Interviewer: The target is a ribonucleoprotein from Candidatus Bathyarchaeota archaeon: MSSGVKPMNVLAKLRNSRVKIRLKNNAEYSGVIVSCDTYMNLLLDDAEEYRDGEPKVNYGRIFIRGSNILYISFEA

The starting nanobody, numbered sequentially along its chain, is: QWQLVESGGGLVQAGGSLRLSCTASGFAVSEAMVGWYRQTAGNEREWVAFISPNGILLYADSVKGRFTISRDNAKNTVYLQMNSLKPEDTAVYYCAAVNPYVPGAPEYWGQGTPVTVSS

In silico complex, binder last:
Amino acid sequence: MSSGVKPMNVLAKLRNSRVKIRLKNNAEYSGVIVSCDTYMNLLLDDAEEYRDGEPKVNYGRIFIRGSNILYISFEA
Amino acid sequence: QWQLVESGGGLVQAGGSLRLSCTASGFAVSEAMVGWYRQTAGNEREWVAFISPNGILLYADSVKGRFTISRDNAKNTVYLQMNSLKPEDTAVYYCAAVNPYVPGAPEYWGQGTPVTVSS
């Protein structure tokens, strides 16, 4: 077996990751990605909305359209 | 076939900045998830930042706010602007790409560009 690095597949990493998501309207959510399609439409579980860095409402499971997402951050 | 060539690595003092470039051939960078991993000796590669075909930015928490990924479709190039660099950012940085429209698609990699951040 060759030495070296097994590449991480970033698409596979997204599933089951806890993330923070910033939307284009500046809303922010945290939660766990349950599913993600090729257009980055996400089903987010344990979804908590943040405003100005402060938790506001936990919606449980929500759907987020990829077209509304500005960026996602998560543990490497 | 898909090829990726990185450039822009080097030696920089802590607190400094570098910009990495990844130029693609064989595909348009707007057709793929394209971005960066980094690797230190003895460790698995750590994903750093990616940009999706529809422009969604993905960041590891450890670099968010310090690193910015961007894309220039006319130059077929993806950039990683690295600011406020720390010694722990020292790694070989690899550009990577995957076709998100093909289930199970392989990830393609460049040769890597070393970055050293001195304290």

Designer: Every structure and outcome here comes from a computed prediction, with nothing measured in an assay.

Interviewer: Is Glu107 to Asp, in the binder's CDR3, a gain-of-affinity edit?

Designer: No, it reduces predicted affinity. Glu107 rests against target Asn9 and hydrogen-bonds to the Val10 backbone. Asp keeps the charge but is one carbon shorter, probably too short for that bond, and meets target Met8 instead. Binder Tyr37 also loses its bond to the Met8 backbone. The starting sequence remains the working design.

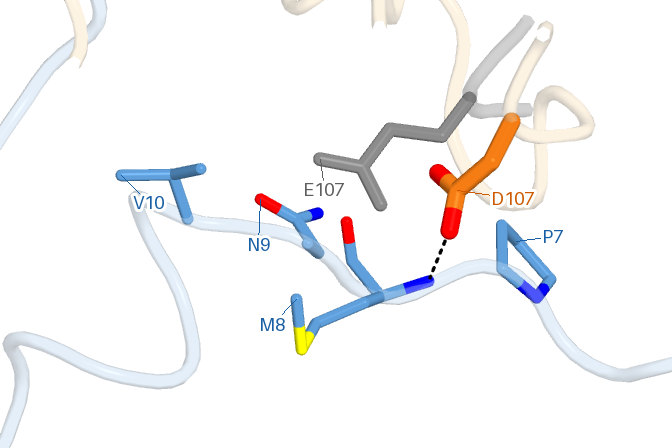
Glu107 to Asp, with the old side chain gray, the new one orange, and target Pro7, Met8, Asn9 and Val10 blue. These views use one predicted model apiece and draw its polar contacts as dashes; some don't hold up in repeat predictions, and the text doesn't count them.

Interviewer: Are Ile56 to Gly and Tyr59 to Leu in CDR2, with Glu107 to Ser, harmful or helpful?

Designer: Neither; the prediction is roughly neutral, though the pose is different. Ile56's packing against target Met40, Gly66, Ile69 and Ile72 disappears, as do Tyr59's backbone bonds, and Ser107 finds no lasting partner. The contacts don't explain why this costs so little. The edits are not kept.

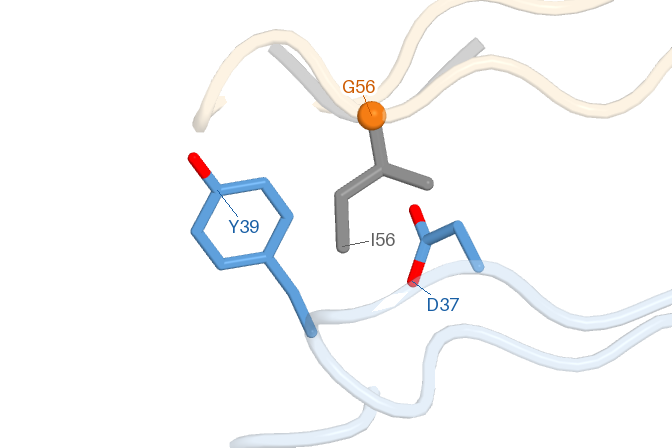
Ile56 to Gly near target Asp37 and Tyr39, with the old binder laid onto the new pose.

Interviewer: Say whether Ser52 to Met, in CDR2, raises binding.

Designer: It does, by a large predicted margin. Serine only grazes target Met40, while methionine packs against both Leu11 and Met40, so its long, flexible side chain plausibly fills a hydrophobic gap. Binder Tyr37 moves from target Met8 to Val5 and the Lys6 backbone, and binder Phe50 gains target Pro7. Met52 joins the working design.

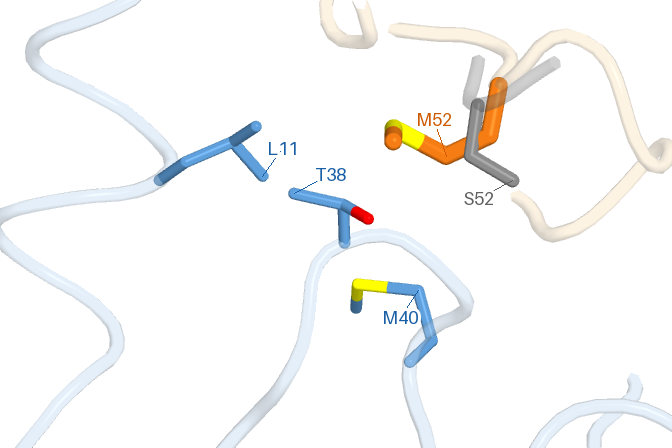
Ser52 to Met beside target Leu11, Thr38 and Met40.

Interviewer: Do Met52 to Trp, Asn54 to Lys and Ile56 to Tyr, all in CDR2, gain affinity?

Designer: No, predicted affinity falls sharply, and no reliable pose emerges. Met52 and Ile56 both lie against target Met40, and Asn54 bonds to the target's Tyr39 backbone. Two large rings and a charge may overcrowd that patch, but no single edit can be blamed.

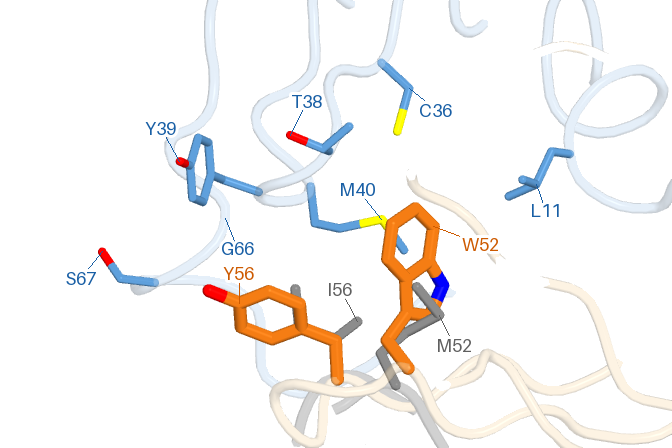
Ile56 to Tyr and Met52 to Trp near target Leu11, Tyr39, Met40 and Gly66.

Interviewer: Do Leu58 to Val and Tyr59 to Ser in CDR2, plus Ala96 to Leu in CDR3, harm or help the complex?

Designer: They are predicted to harm it greatly. Leu58 packs against target Ile72, which the shorter valine only brushes. Ser59 keeps the backbone bond to Ile72 but loses the one to target Phe74, along with the packing on Tyr71. Position 96 touches target Pro7 either way. Thinner packing along the target's strand is a plausible cause.

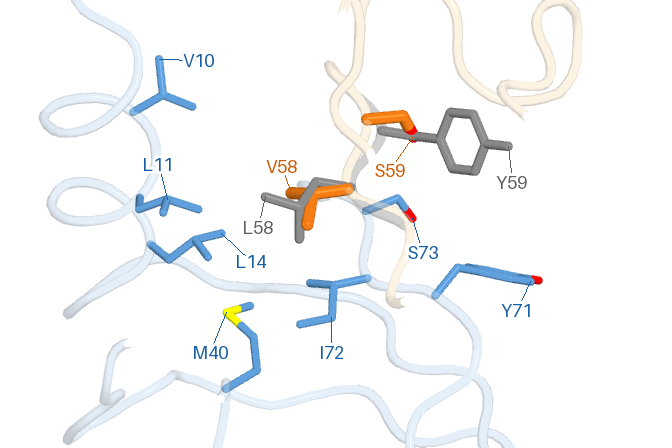
Tyr59 to Ser and Leu58 to Val near target Leu14, Met40, Tyr71 and Ile72.

Interviewer: Say whether Leu58 to Phe raises binding.

Designer: It doesn't; predicted binding drops steeply. The ring adds target Leu14 and Met40 to the Ile72 contact, but binder Tyr59 loses its backbone bond to target Phe74, and binder Met33 and Trp47 lose packing. The extra bulk may wedge the surfaces apart, so Leu58 stays.

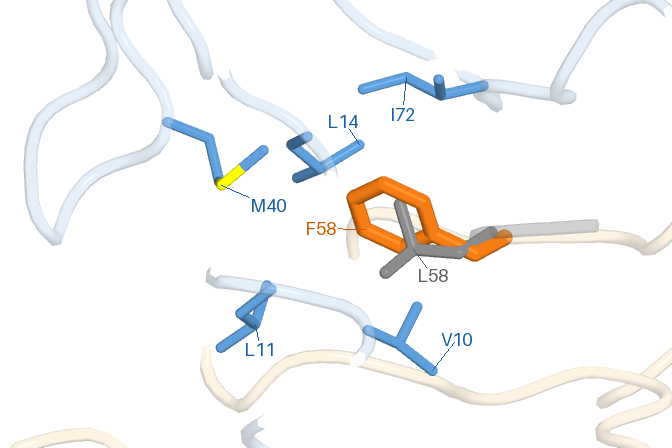
Leu58 to Phe among target Leu14, Met40 and Ile72.

Interviewer: Is there an affinity gain from Met52 to Leu and Gly55 to Asp in CDR2, with Glu107 to Gln?

Designer: No, the prediction is far worse, and the binder cannot be placed with confidence. In the working design, Met52 covers target Leu11 and Met40, Gly55 skims target Leu70, and Glu107 now lies against target Lys6 and Pro7. Replacing glycine could strain the loop, though this trial cannot separate the edits.

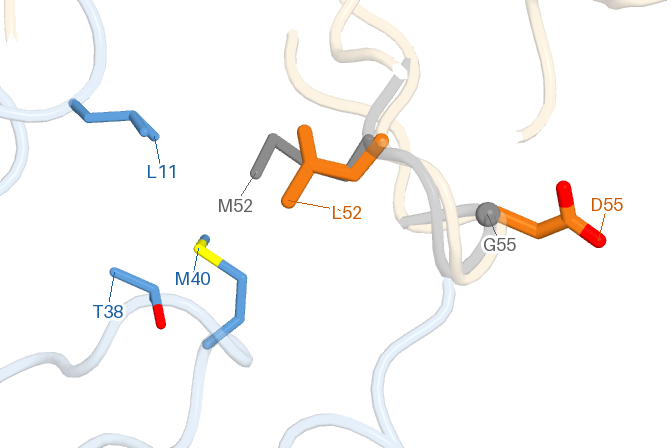
Met52 to Leu and Gly55 to Asp, laid onto the earlier pose, near target Leu11, Thr38 and Met40.

Interviewer: Is Leu57 to Arg, in CDR2, harmful or helpful?

Designer: Very harmful, as modelled. Both residues make backbone bonds with target Leu70 and Ile72 and lean on Tyr71, so the local contacts don't explain it. The losses lie further away: framework Asp61 gives up hydrogen bonds to target Ser73 and Phe74, and framework Trp47 leaves target Ala76.

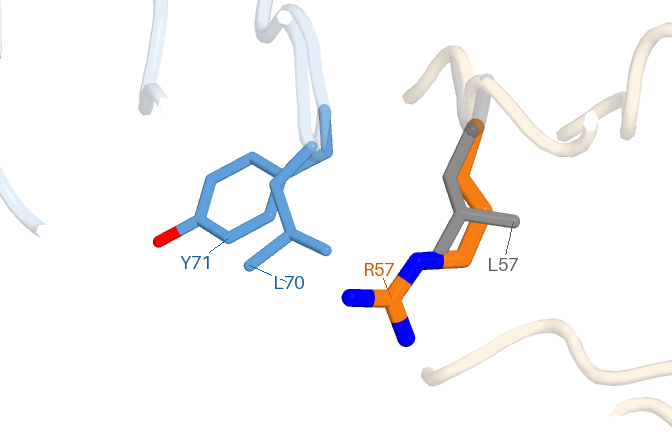
Leu57 to Arg beside target Leu70 and Tyr71.

Interviewer: Does Tyr59 to Pro raise binding?

Designer: It doesn't; expected binding is far lower. Tyr59 pairs its backbone with target Ile72 and Phe74, like a neighbouring strand in a sheet. Proline has no amide hydrogen to donate and fits strands poorly, which probably explains why both bonds vanish. It also retains only a glancing contact with target Tyr71.

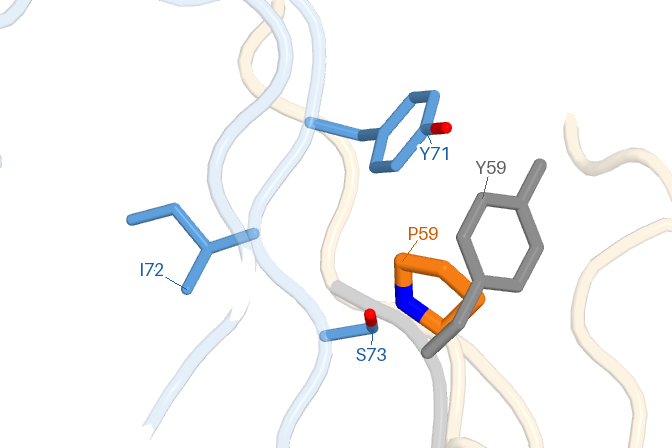
Tyr59 to Pro beside target Tyr71, Ile72 and Ser73.

Interviewer: Is Phe50 to Tyr, in CDR2, a gain-of-affinity edit?

Designer: No, it greatly reduces predicted affinity. Either ring sits on target Pro7 and Val10, but with tyrosine, binder Asp61 loses bonds to target Ser73 and Phe74, and replaces Trp47 against target Ala76. The added hydroxyl may be hard to accommodate on this nonpolar surface. Phe50 stays.

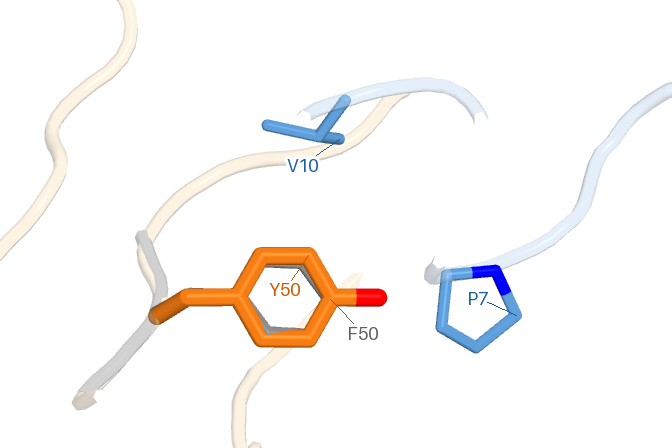
Phe50 to Tyr against target Pro7 and Val10.

Interviewer: Are Ala28 to Thr in CDR1, Ile56 to Val and Glu107 to Asp harmful or helpful together?

Designer: Helpful, in the prediction, and all three enter the working design. Position 28 makes no consistent contact before or after. Val56 keeps target Met40 and Ile69 while releasing Gly66, and Asp107 keeps target Pro7 while releasing Lys6. These contacts don't account for the gain. Asp107 hurts on its own in the starting design, but here there is no bond to target Val10 for it to lose.

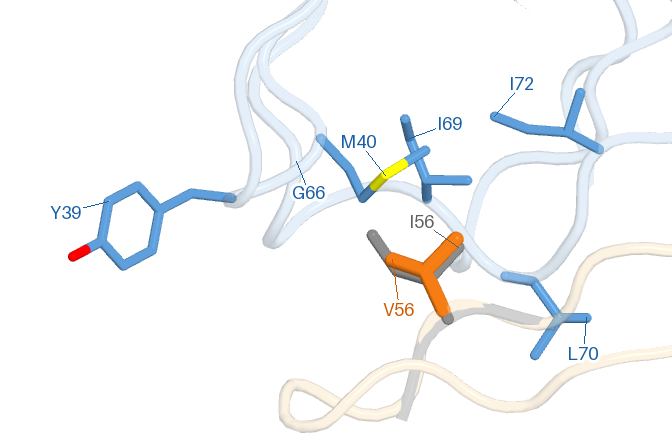
Ile56 to Val near target Met40, Gly66 and Ile69.

Interviewer: Say whether Phe50 to Val, Val56 to Arg and Tyr59 to Thr raise binding.

Designer: They don't; computed binding is much lower, with no dependable pose. The edits remove the rings that cover target Pro7, Val10 and Tyr71, and put a charge where valine meets target Met40 and Ile69. Any of these could be responsible.

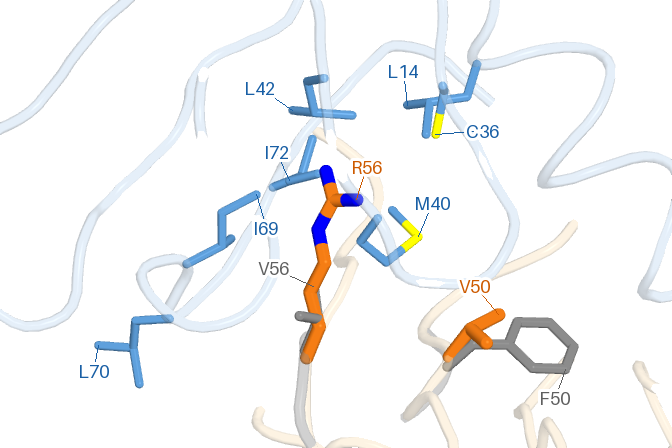
Val56 to Arg and Phe50 to Val, laid onto the earlier pose, near target Met40, Ile69 and Ile72.

Interviewer: Does Val56 to Ile, with Val98 to Thr and Tyr101 to Arg in CDR3, gain affinity?

Designer: No, predicted affinity declines. Ile56 regains target Gly66, Thr98 keeps target Pro7 and Met8, and Arg101 holds target Tyr39 but loses Thr38. The more polar CDR3 residues may suit this surface less well, but their effect is not isolated.

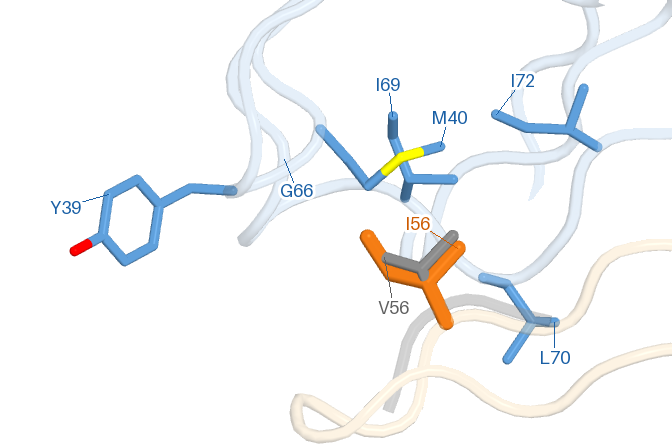
Val56 to Ile near target Met40, Gly66 and Ile69.

Interviewer: Is Leu58 to Ile harmful or helpful?

Designer: Harmful, by the prediction. The side chain trades target Ile72 for Met40 and Phe74. Isoleucine is the same size as leucine but branches nearer the backbone, which suggests that shape matters here as well as hydrophobicity.

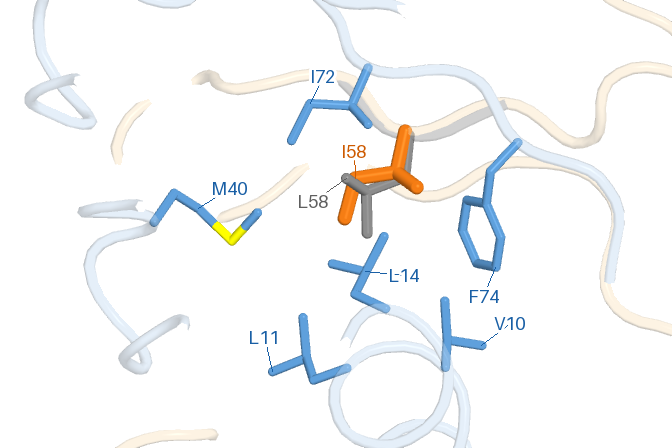
Leu58 to Ile among target Met40, Ile72 and Phe74.

Interviewer: Do Met33 to Gln in CDR1, Leu57 to Pro in CDR2 and Ala97 to Ser in CDR3 raise binding?

Designer: They don't; modelled binding falls a long way, and the pose shifts. Gln33 bonds to the backbone of target Met8 and Val10 but gives up methionine's packing on Pro7 and Leu11. Pro57 loses the backbone bond to target Leu70, while position 97 still only grazes target Pro7. The new polar bonds apparently cannot repay the losses.

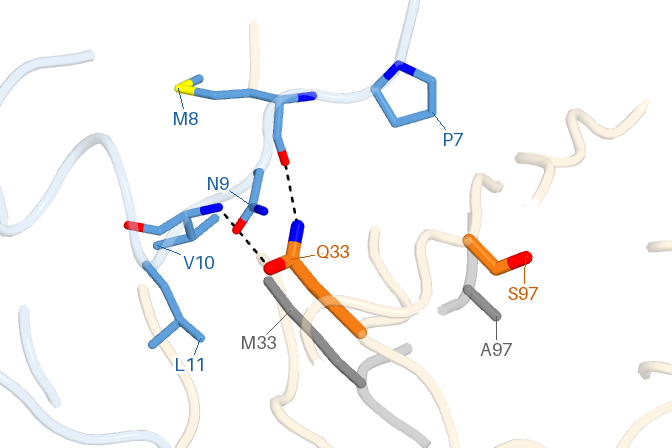
Met33 to Gln and Ala97 to Ser beside target Pro7 through Leu11.

Interviewer: Is Tyr59 to Phe a gain-of-affinity edit?

Designer: No, predicted affinity is about unchanged. Phenylalanine preserves the packing on target Tyr71 and the backbone bonds to Ile72 and Phe74, so the hydroxyl seems dispensable. The working design keeps tyrosine.

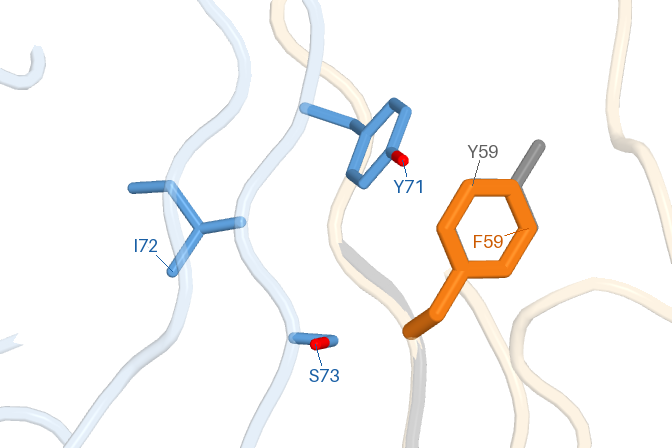
Tyr59 to Phe beside target Tyr71, Ile72 and Ser73.

Interviewer: Are Met52 to Leu and Val56 to Thr, with Pro100 to Ile in CDR3, harmful or helpful?

Designer: Strongly harmful, as computed. Leu52 loses target Leu11 and Thr56 loses target Ile69, leaving both with only Met40. Ile100 packs against target Met8, Leu11 and Thr38, which proline hardly reaches, but binder Val98 loses Met8. Weaker hydrophobic coverage by CDR2 may outweigh the new contacts.

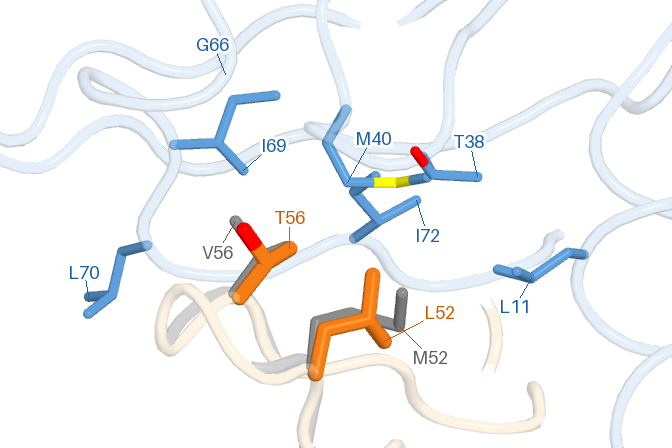
Val56 to Thr and Met52 to Leu near target Leu11, Met40 and Ile69.

Interviewer: Which design is best overall?

Designer: The one carrying Ala28 to Thr, Ser52 to Met, Ile56 to Val and Glu107 to Asp. It has a confidently modelled interface and is predicted to bind far better than the start: QWQLVESGGGLVQAGGSLRLSCTASGFTVSEAMVGWYRQTAGNEREWVAFIMPNGVLLYADSVKGRFTISRDNAKNTVYLQMNSLKPEDTAVYYCAAVNPYVPGAPDYWGQGTPVTVSS

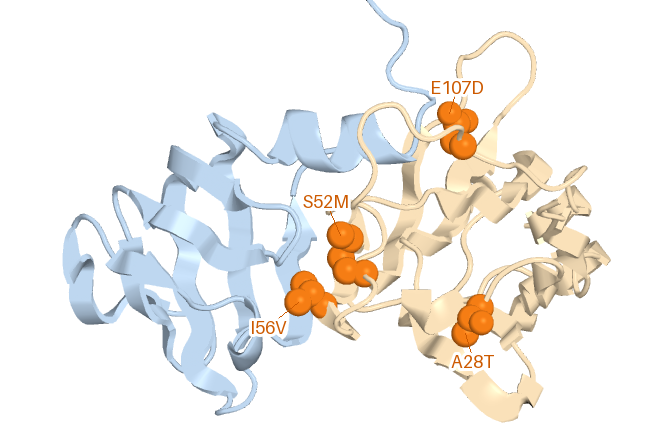
The final complex, with the target pale blue, the binder pale orange and side chains that differ from the start as orange spheres.

Interviewer: What does this target want from a binder?

Designer: The predictions favor backbone pairing between binder positions 57 and 59 and the target strand from Leu70 to Phe74, supported by framework Asp61 and Lys64. They prefer leucine at 57 and 58, and tyrosine or phenylalanine at 59.

They also favor closely fitted hydrophobic side chains. Met52, spanning target Leu11 and Met40, is the one gain traced to a single edit. Valine or isoleucine at 56 covers target Met40 and Ile69, while binder Met33, Tyr37, Trp47, Phe50 and Val98 surround the target's stretch from Val5 to Leu11.

They disfavor proline in the paired strand, arginine at 57, a hydroxyl on Phe50, and extra bulk or altered branching at 58. Combinations that put charged or polar groups on the hydrophobic patches also fare poorly, and added contacts in one place are no guarantee of better predicted binding when the backbone pairing suffers.